Designing a minibinder against ribosome maturation factor RimM

The target is ribosome maturation factor RimM from Acidobacteriota.

Target sequence: MRSPSPSQDEDPFSPPQSELFAIARLTKTRGLRGEVVAHLLTDHPERFAKLHQVYVQRPDGELVVLQLERHWFHQGRIILKFVGYDTIEQAQQLVGGIVKIGREELVELGEDEYFHFQLIGCQVVTRSGTPIGTVTEIMETAGTPLLVVHDEHGGEHLIPFAKSICSDVDVQAKLIRIDPPEGLLEL

Starting binder sequence: EEEEEEEEEFLERLLRIRWFYENYPFLIAVIDARIKRIEKKVDKSKSKKARKQFRLARQLYEAMKEKSGNPEEALELFIQLVDVLSMLLKSQ

Predicted starting complex, target first:
Amino acid sequence: MRSPSPSQDEDPFSPPQSELFAIARLTKTRGLRGEVVAHLLTDHPERFAKLHQVYVQRPDGELVVLQLERHWFHQGRIILKFVGYDTIEQAQQLVGGIVKIGREELVELGEDEYFHFQLIGCQVVTRSGTPIGTVTEIMETAGTPLLVVHDEHGGEHLIPFAKSICSDVDVQAKLIRIDPPEGLLEL
Amino acid sequence: EEEEEEEEEFLERLLRIRWFYENYPFLIAVIDARIKRIEKKVDKSKSKKARKQFRLARQLYEAMKEKSGNPEEALELFIQLVDVLSMLLKSQ
């Protein structure tokens, strides 16, 4: 016998999984009314206030479309409440799942904020136009994220993704212009 | 002329200390990440020389952080640290 699911069925017109982007990992239930604690996978958790429809890929691989009813922050974690998930048993079905959004939801999050997938593949140049390399990875830190940039000679540069250093970010053109403090690139 | 050059060198040192202080959070983030990435490479290489140099880099890093209230001393340790890290990256 399969576990019961909420009355919401999976949207028959679901986007391909390669176009979905992870923003949180659901780690445990909280309280008695269907709340789920999540570990954030985005540097801009305030963007959750603009989200309404999300996807959750459950641990068994099933992808469901859910409405985000409420969210709030507690002790460095985010707590999520989904429509139709009102009991511990229902919320437990989501534990271990990954919250994802489609490209359409990214447009709603705003133009001055970026997910990691938008930055990977960007060419990095200095203010004068000198090429540095291509973003291959984003490293999370306790503070600002770092762009991992590889040049054509196998060199690796770690560049803080901060407004004072990454002066122009154009994800459409796949171009990031930097103005780092003298000596930073040699680290 | 000799006094003029000494004053210019003093000013340049003060400007580098100011630069170090103003950028310290960025420097710490980059160095911390660099150390983690080098540690992975050193573990795979099995080189005793690389492991000794990595231990020195970690010691310099911790010493630099302990001297955060003395920017001139911390900057000197930072310069030594960058040199050791640079050699580790090139030897890989």

All structures and changes in binding described here are computational predictions, and none has been checked by experiment.

What happens if we make the substitution V30F in the binder's first helix? V30 rests against a hydrophobic patch formed by the target's L158, P160, L184 and L187. The substitution is predicted to be damaging, so the starting design remains the incumbent, our best so far. The phenylalanine reaches target L146 but leaves L187, and the binder settles in a different position, where its R34 loses a salt bridge and a backbone hydrogen bond to target E156. The ring probably needs more room than this patch offers.

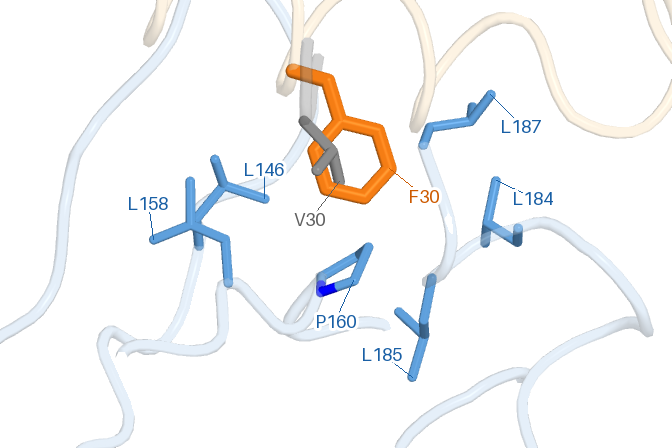
V30F beside target L146, L158, P160, L184 and L187, with the old side chain in gray, the new one in orange and target residues in blue. Here and below, any dashes link polar atoms that lie close in one sampled model; a bond that most other predictions lack is treated as absent in the text.

How does F78V fare in the binder's third helix, where F78 leans on target L187? It is predicted to be tolerated, with no real change, and the incumbent stays. Valine only grazes L187, but binder L27 now touches that residue, which may make up for the missing ring.

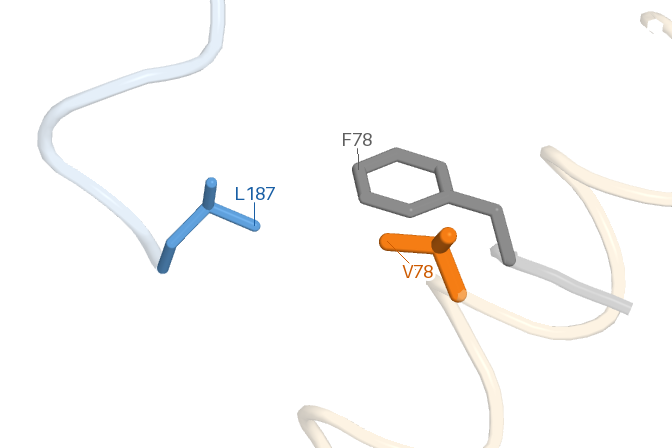
F78V with target L187.

What about A33M+F78L? Binder A33 lies against target M139, and F78 against L187. This pair is predicted to be damaging and is dropped. The methionine keeps M139 and adds target L146 and L158, while the leucine has no lasting hold on the target. Losing L187 may outweigh the added contacts, but this round cannot separate the two substitutions.

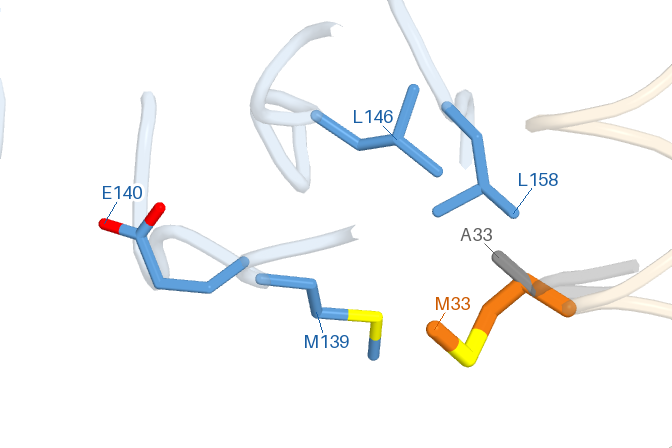
A33M with target M139, E140, L146 and L158.

Suppose we try F26L, in the first helix, where the ring touches target T144, P160, A162 and I165? The prediction is that this is advantageous, and it becomes the incumbent. Leucine keeps P160, A162 and I165 and lets go of T144. Since it gains no partner, the likely explanation is shape: a smaller, flexible hydrophobic side chain may sit more comfortably on this largely nonpolar surface.

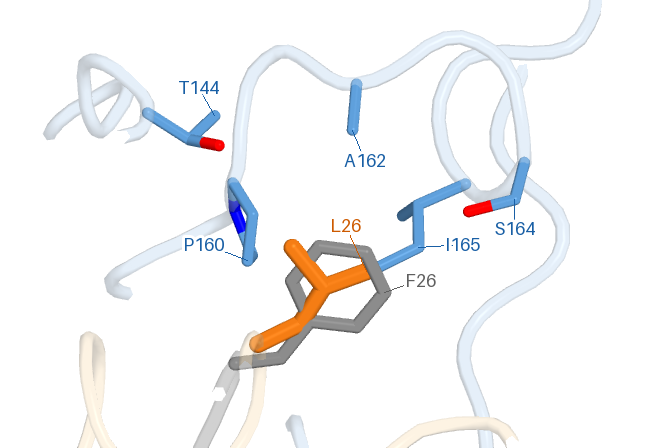
F26L with target T144, P160, A162, S164 and I165.

What does V30I, the addition of a single carbon, do? In the incumbent, V30 nestles against target P160, L184 and L187. The substitution is predicted to be severely damaging, and valine stays. The binder can no longer be placed on the target with confidence, so there are no new contacts to interpret. Taken with V30F, this suggests a tight site, although it does not explain why so small an addition costs so much.

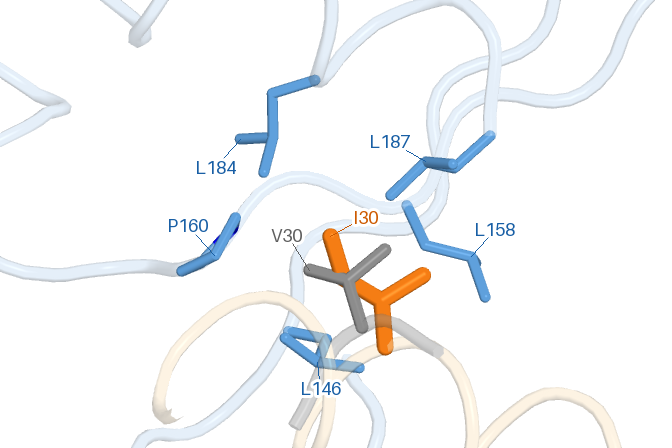
V30I with target L146, L158, P160, L184 and L187.

And F78L on its own? The binder's F78 now touches target G183 and L187. Leucine here is predicted to be damaging and is set aside. It again fails to stay in contact with the target, and although binder W19 gains a hydrogen bond to the backbone of target E182, binder R16 loses its salt bridge to that residue. Size alone cannot be the reason, because the smaller valine was tolerated in the starting design. How the neighbors readjust may matter as much.

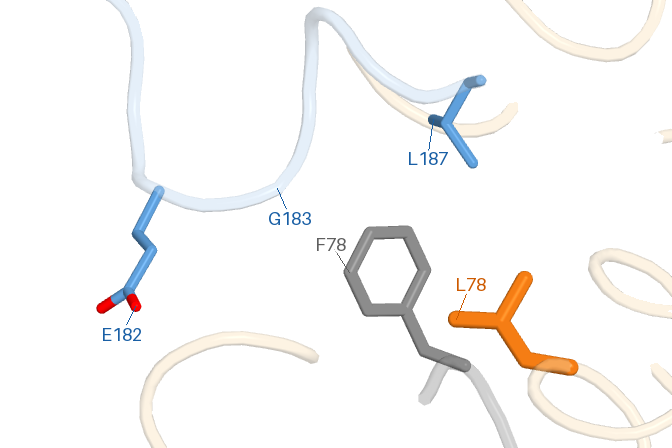
F78L with target E182, G183 and L187.

What follows from R34L, in the first helix? R34 forms a salt bridge with target E156, donates hydrogen bonds to the backbone of E156 and L187, and lies along L158 and L187. A heavily damaging effect is predicted, so arginine is kept. Leucine preserves the nonpolar contacts but can make none of the polar ones, and binder V30 and I31 both lose L187. A hydrogen bond appears between binder N23 and target S164, yet it seems a poor exchange for the charged anchor.

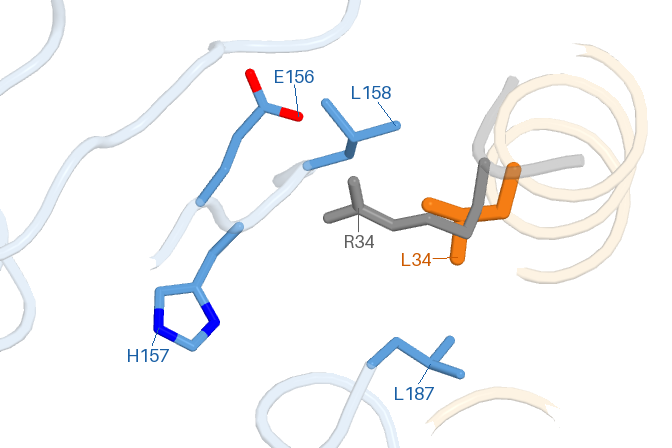
R34L with target E156, H157, L158 and L187.

How about R34Y, which replaces that same arginine, linked to target E156, L158 and L187, with a ring bearing a hydroxyl? This too is predicted to be strongly damaging, and the incumbent stands. Tyrosine touches L158 and L187 and makes a hydrogen bond to the backbone of L158, but the arginine's polar links are gone, and binder V30 and I31 again leave L187. Both results suggest that the site wants a positive charge and the ability to bridge separate backbone groups.

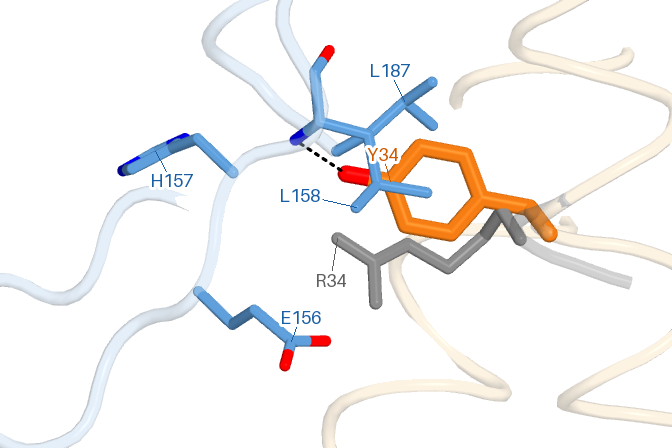
R34Y with target E156, H157, L158 and L187.

What does F78Y bring, where the binder's ring meets target G183 and L187? It is predicted to be advantageous and joins F26L in the incumbent. Tyrosine retains L187, lies against target E182 and forms a hydrogen bond to its backbone, while binder V82 picks up G183. The likely benefit is that the ring still covers a hydrophobic residue while the hydroxyl secures the neighboring loop.

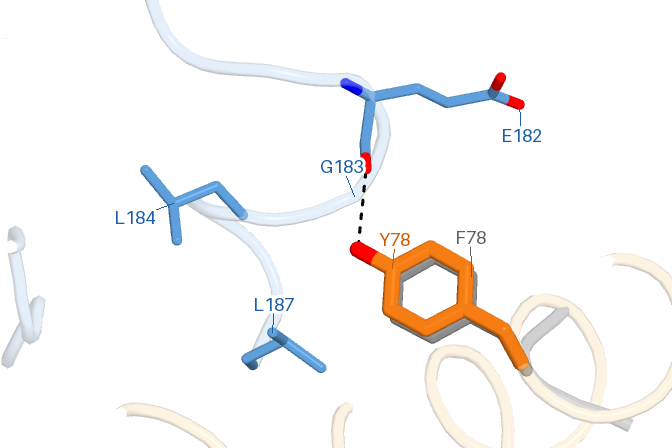
F78Y with target E182, G183, L184 and L187.

Where does N23Y+Y78N take us? Binder N23, in the first helix, touches target P181, and Y78 holds E182 and L187. The combination is predicted to be very damaging and is discarded. Y23 keeps P181 and adds target I165, but N78 falls out of contact, binder V82 loses G183, and R34 no longer lies against L187. Asparagine is probably too short to do the tyrosine's job, though neither substitution is tested alone.

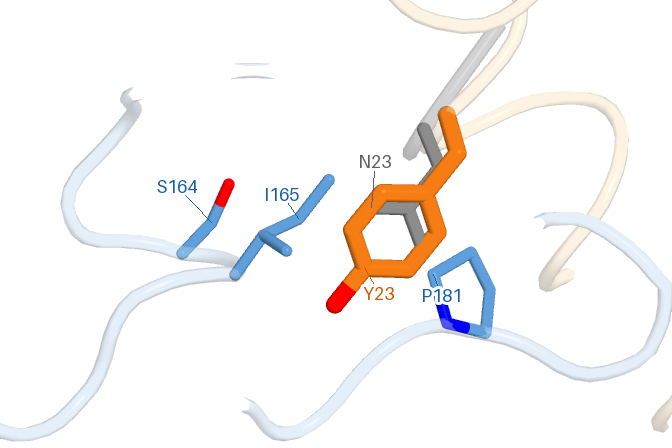
N23Y with target S164, I165 and P181.

What should we expect from R16H+S86P? In the first helix R16 forms a salt bridge with target E182, and in the third S86 just brushes target E186. Together they are predicted to be damaging, and neither is retained. Histidine offers E182 a hydrogen bond in place of the salt bridge, proline sits against E186, and binder V82 loses L187. The weaker charge pairing could be responsible, as could proline's tendency to disturb a helix.

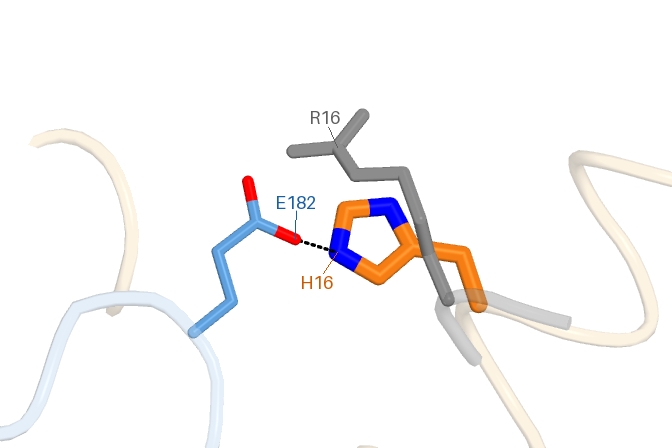
R16H with target E182.

What of L26A+L85Q? Binder L26 covers target P160, A162 and I165, while L85, in the third helix, has only a glancing contact with L187. The predicted effect is severely damaging, so both leucines stay. No reliable bound arrangement emerges. Alanine may leave the hydrophobic surface under position 26 unfilled, but a polar glutamine at 85 could also unsettle the binder, and we cannot divide the blame.

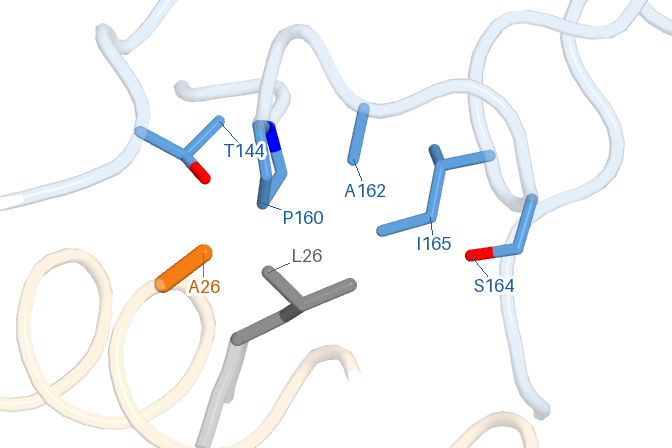
L26A with target T144, P160, A162, S164 and I165.

How does the design respond to A29I+L75F? Binder A29, in the first helix, scarcely reaches target L146, and L75, in the third, makes no persistent contact. This pair is predicted to be advantageous, and both enter the incumbent. Isoleucine fits against target T141, G143, T144 and L146, whereas F75 only skims E182. Binder W19 also gains target D179 and P180, and A33 loses M139. Filling the space beside the T141 to T144 loop is a plausible reason, but the gain belongs to the pair.

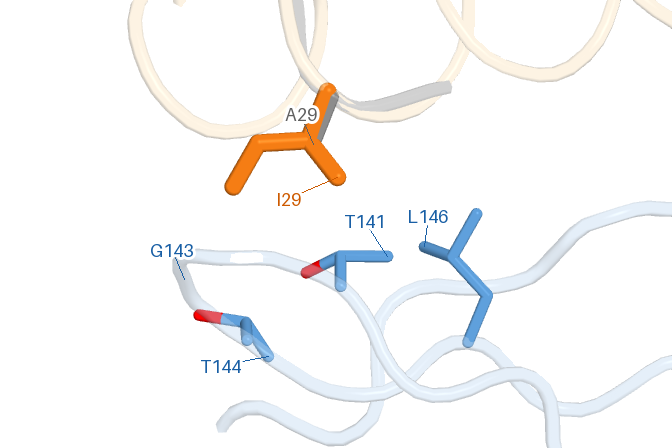
A29I with target T141, G143, T144 and L146.

Does E22G+L77Y matter? Neither binder residue, E22 in the first helix or L77 in the third, regularly touches the target. The pair is predicted to be tolerated, making no appreciable difference, and is not carried forward. The new residues also stay clear of the target, which probably explains the lack of effect.

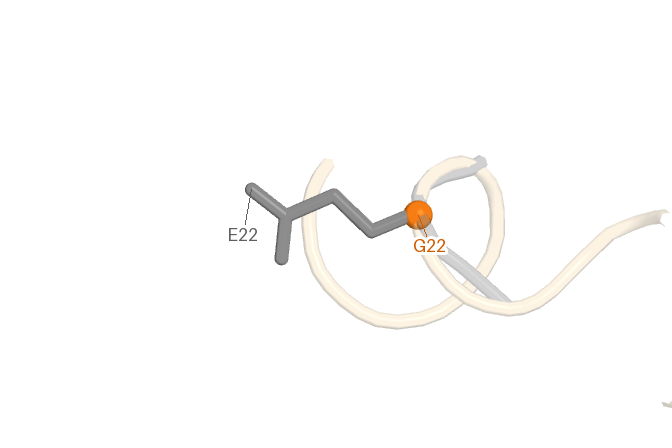
E22G, with no target residue near enough to be drawn.

What about E7G, early in the binder's first helix, where the glutamate has no target partner? It is predicted to be tolerated and essentially neutral, so the incumbent is unchanged. Glycine makes no contact either. It generally weakens helices, but any such cost does not show at this position.

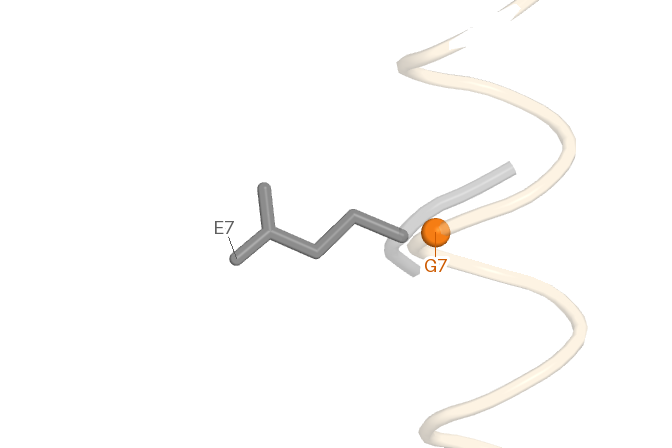
E7G, with no target residue near enough to be drawn.

What does N23F do, at the binder position that touches target P181? The substitution is predicted to be tolerated, without a gain, and asparagine stays. The ring keeps P181 and adds target S164 and I165, while binder W19 loses D179, so the changes may cancel. That a ring fits here hints that Y78N was the costlier part of N23Y+Y78N, although both the ring and the surrounding design differ.

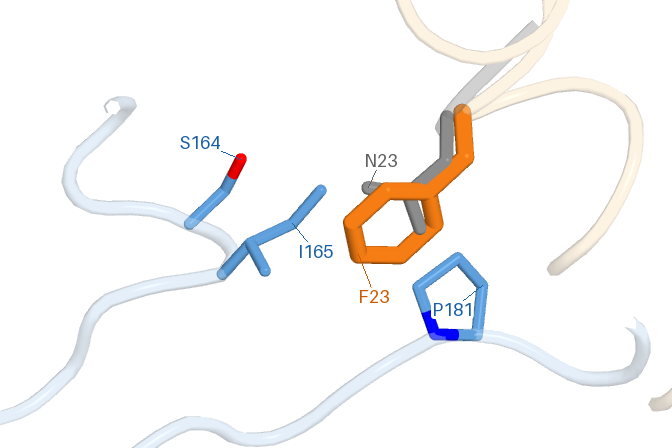
N23F with target S164, I165 and P181.

The best design overall therefore carries F26L+A29I+L75F+F78Y. It is predicted to bind far better than the starting design, and its interface is modelled with confidence.

Final binder sequence: EEEEEEEEEFLERLLRIRWFYENYPLLIIVIDARIKRIEKKVDKSKSKKARKQFRLARQLYEAMKEKSGNPEEAFELYIQLVDVLSMLLKSQ

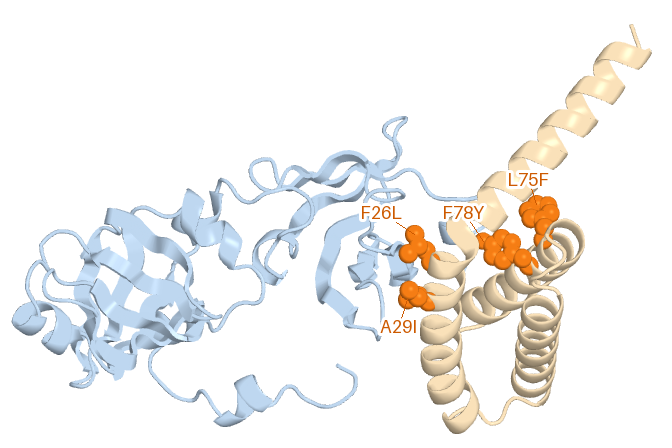
The whole final complex, with the target in pale blue, the binder in pale orange and the side chains that differ from the start as orange spheres.

So what does this target want from a binder? The predictions favor a first helix with closely fitted aliphatic side chains: leucine at 26 against target T144, P160, A162 and I165, and valine at 30 against P160, L184 and L187. They also favor isoleucine at 29, beside the target's T141 to T144 loop and L146, though only as tested together with F75.

Around that center they favor arginine at 34, tied to target E156 and L187, and tyrosine at 78, covering L187 while bonding to the backbone of E182. The modelled interface is completed by binder R16 and R37, which form salt bridges with target E182 and E156 respectively, W19 along target D179 to P181, I31 and V82 against L187, and I79 against E182. Position 23, next to target P181, accepts asparagine or phenylalanine.

The predictions argue against enlarging V30, replacing R34 with an uncharged residue, or putting leucine at 78. On evidence from paired substitutions only, they also discourage asparagine at 78, alanine at 26 with glutamine at 85, and histidine at 16 with proline at 86. The changes tried at 7, 22 and 77, away from the target, bring no predicted benefit.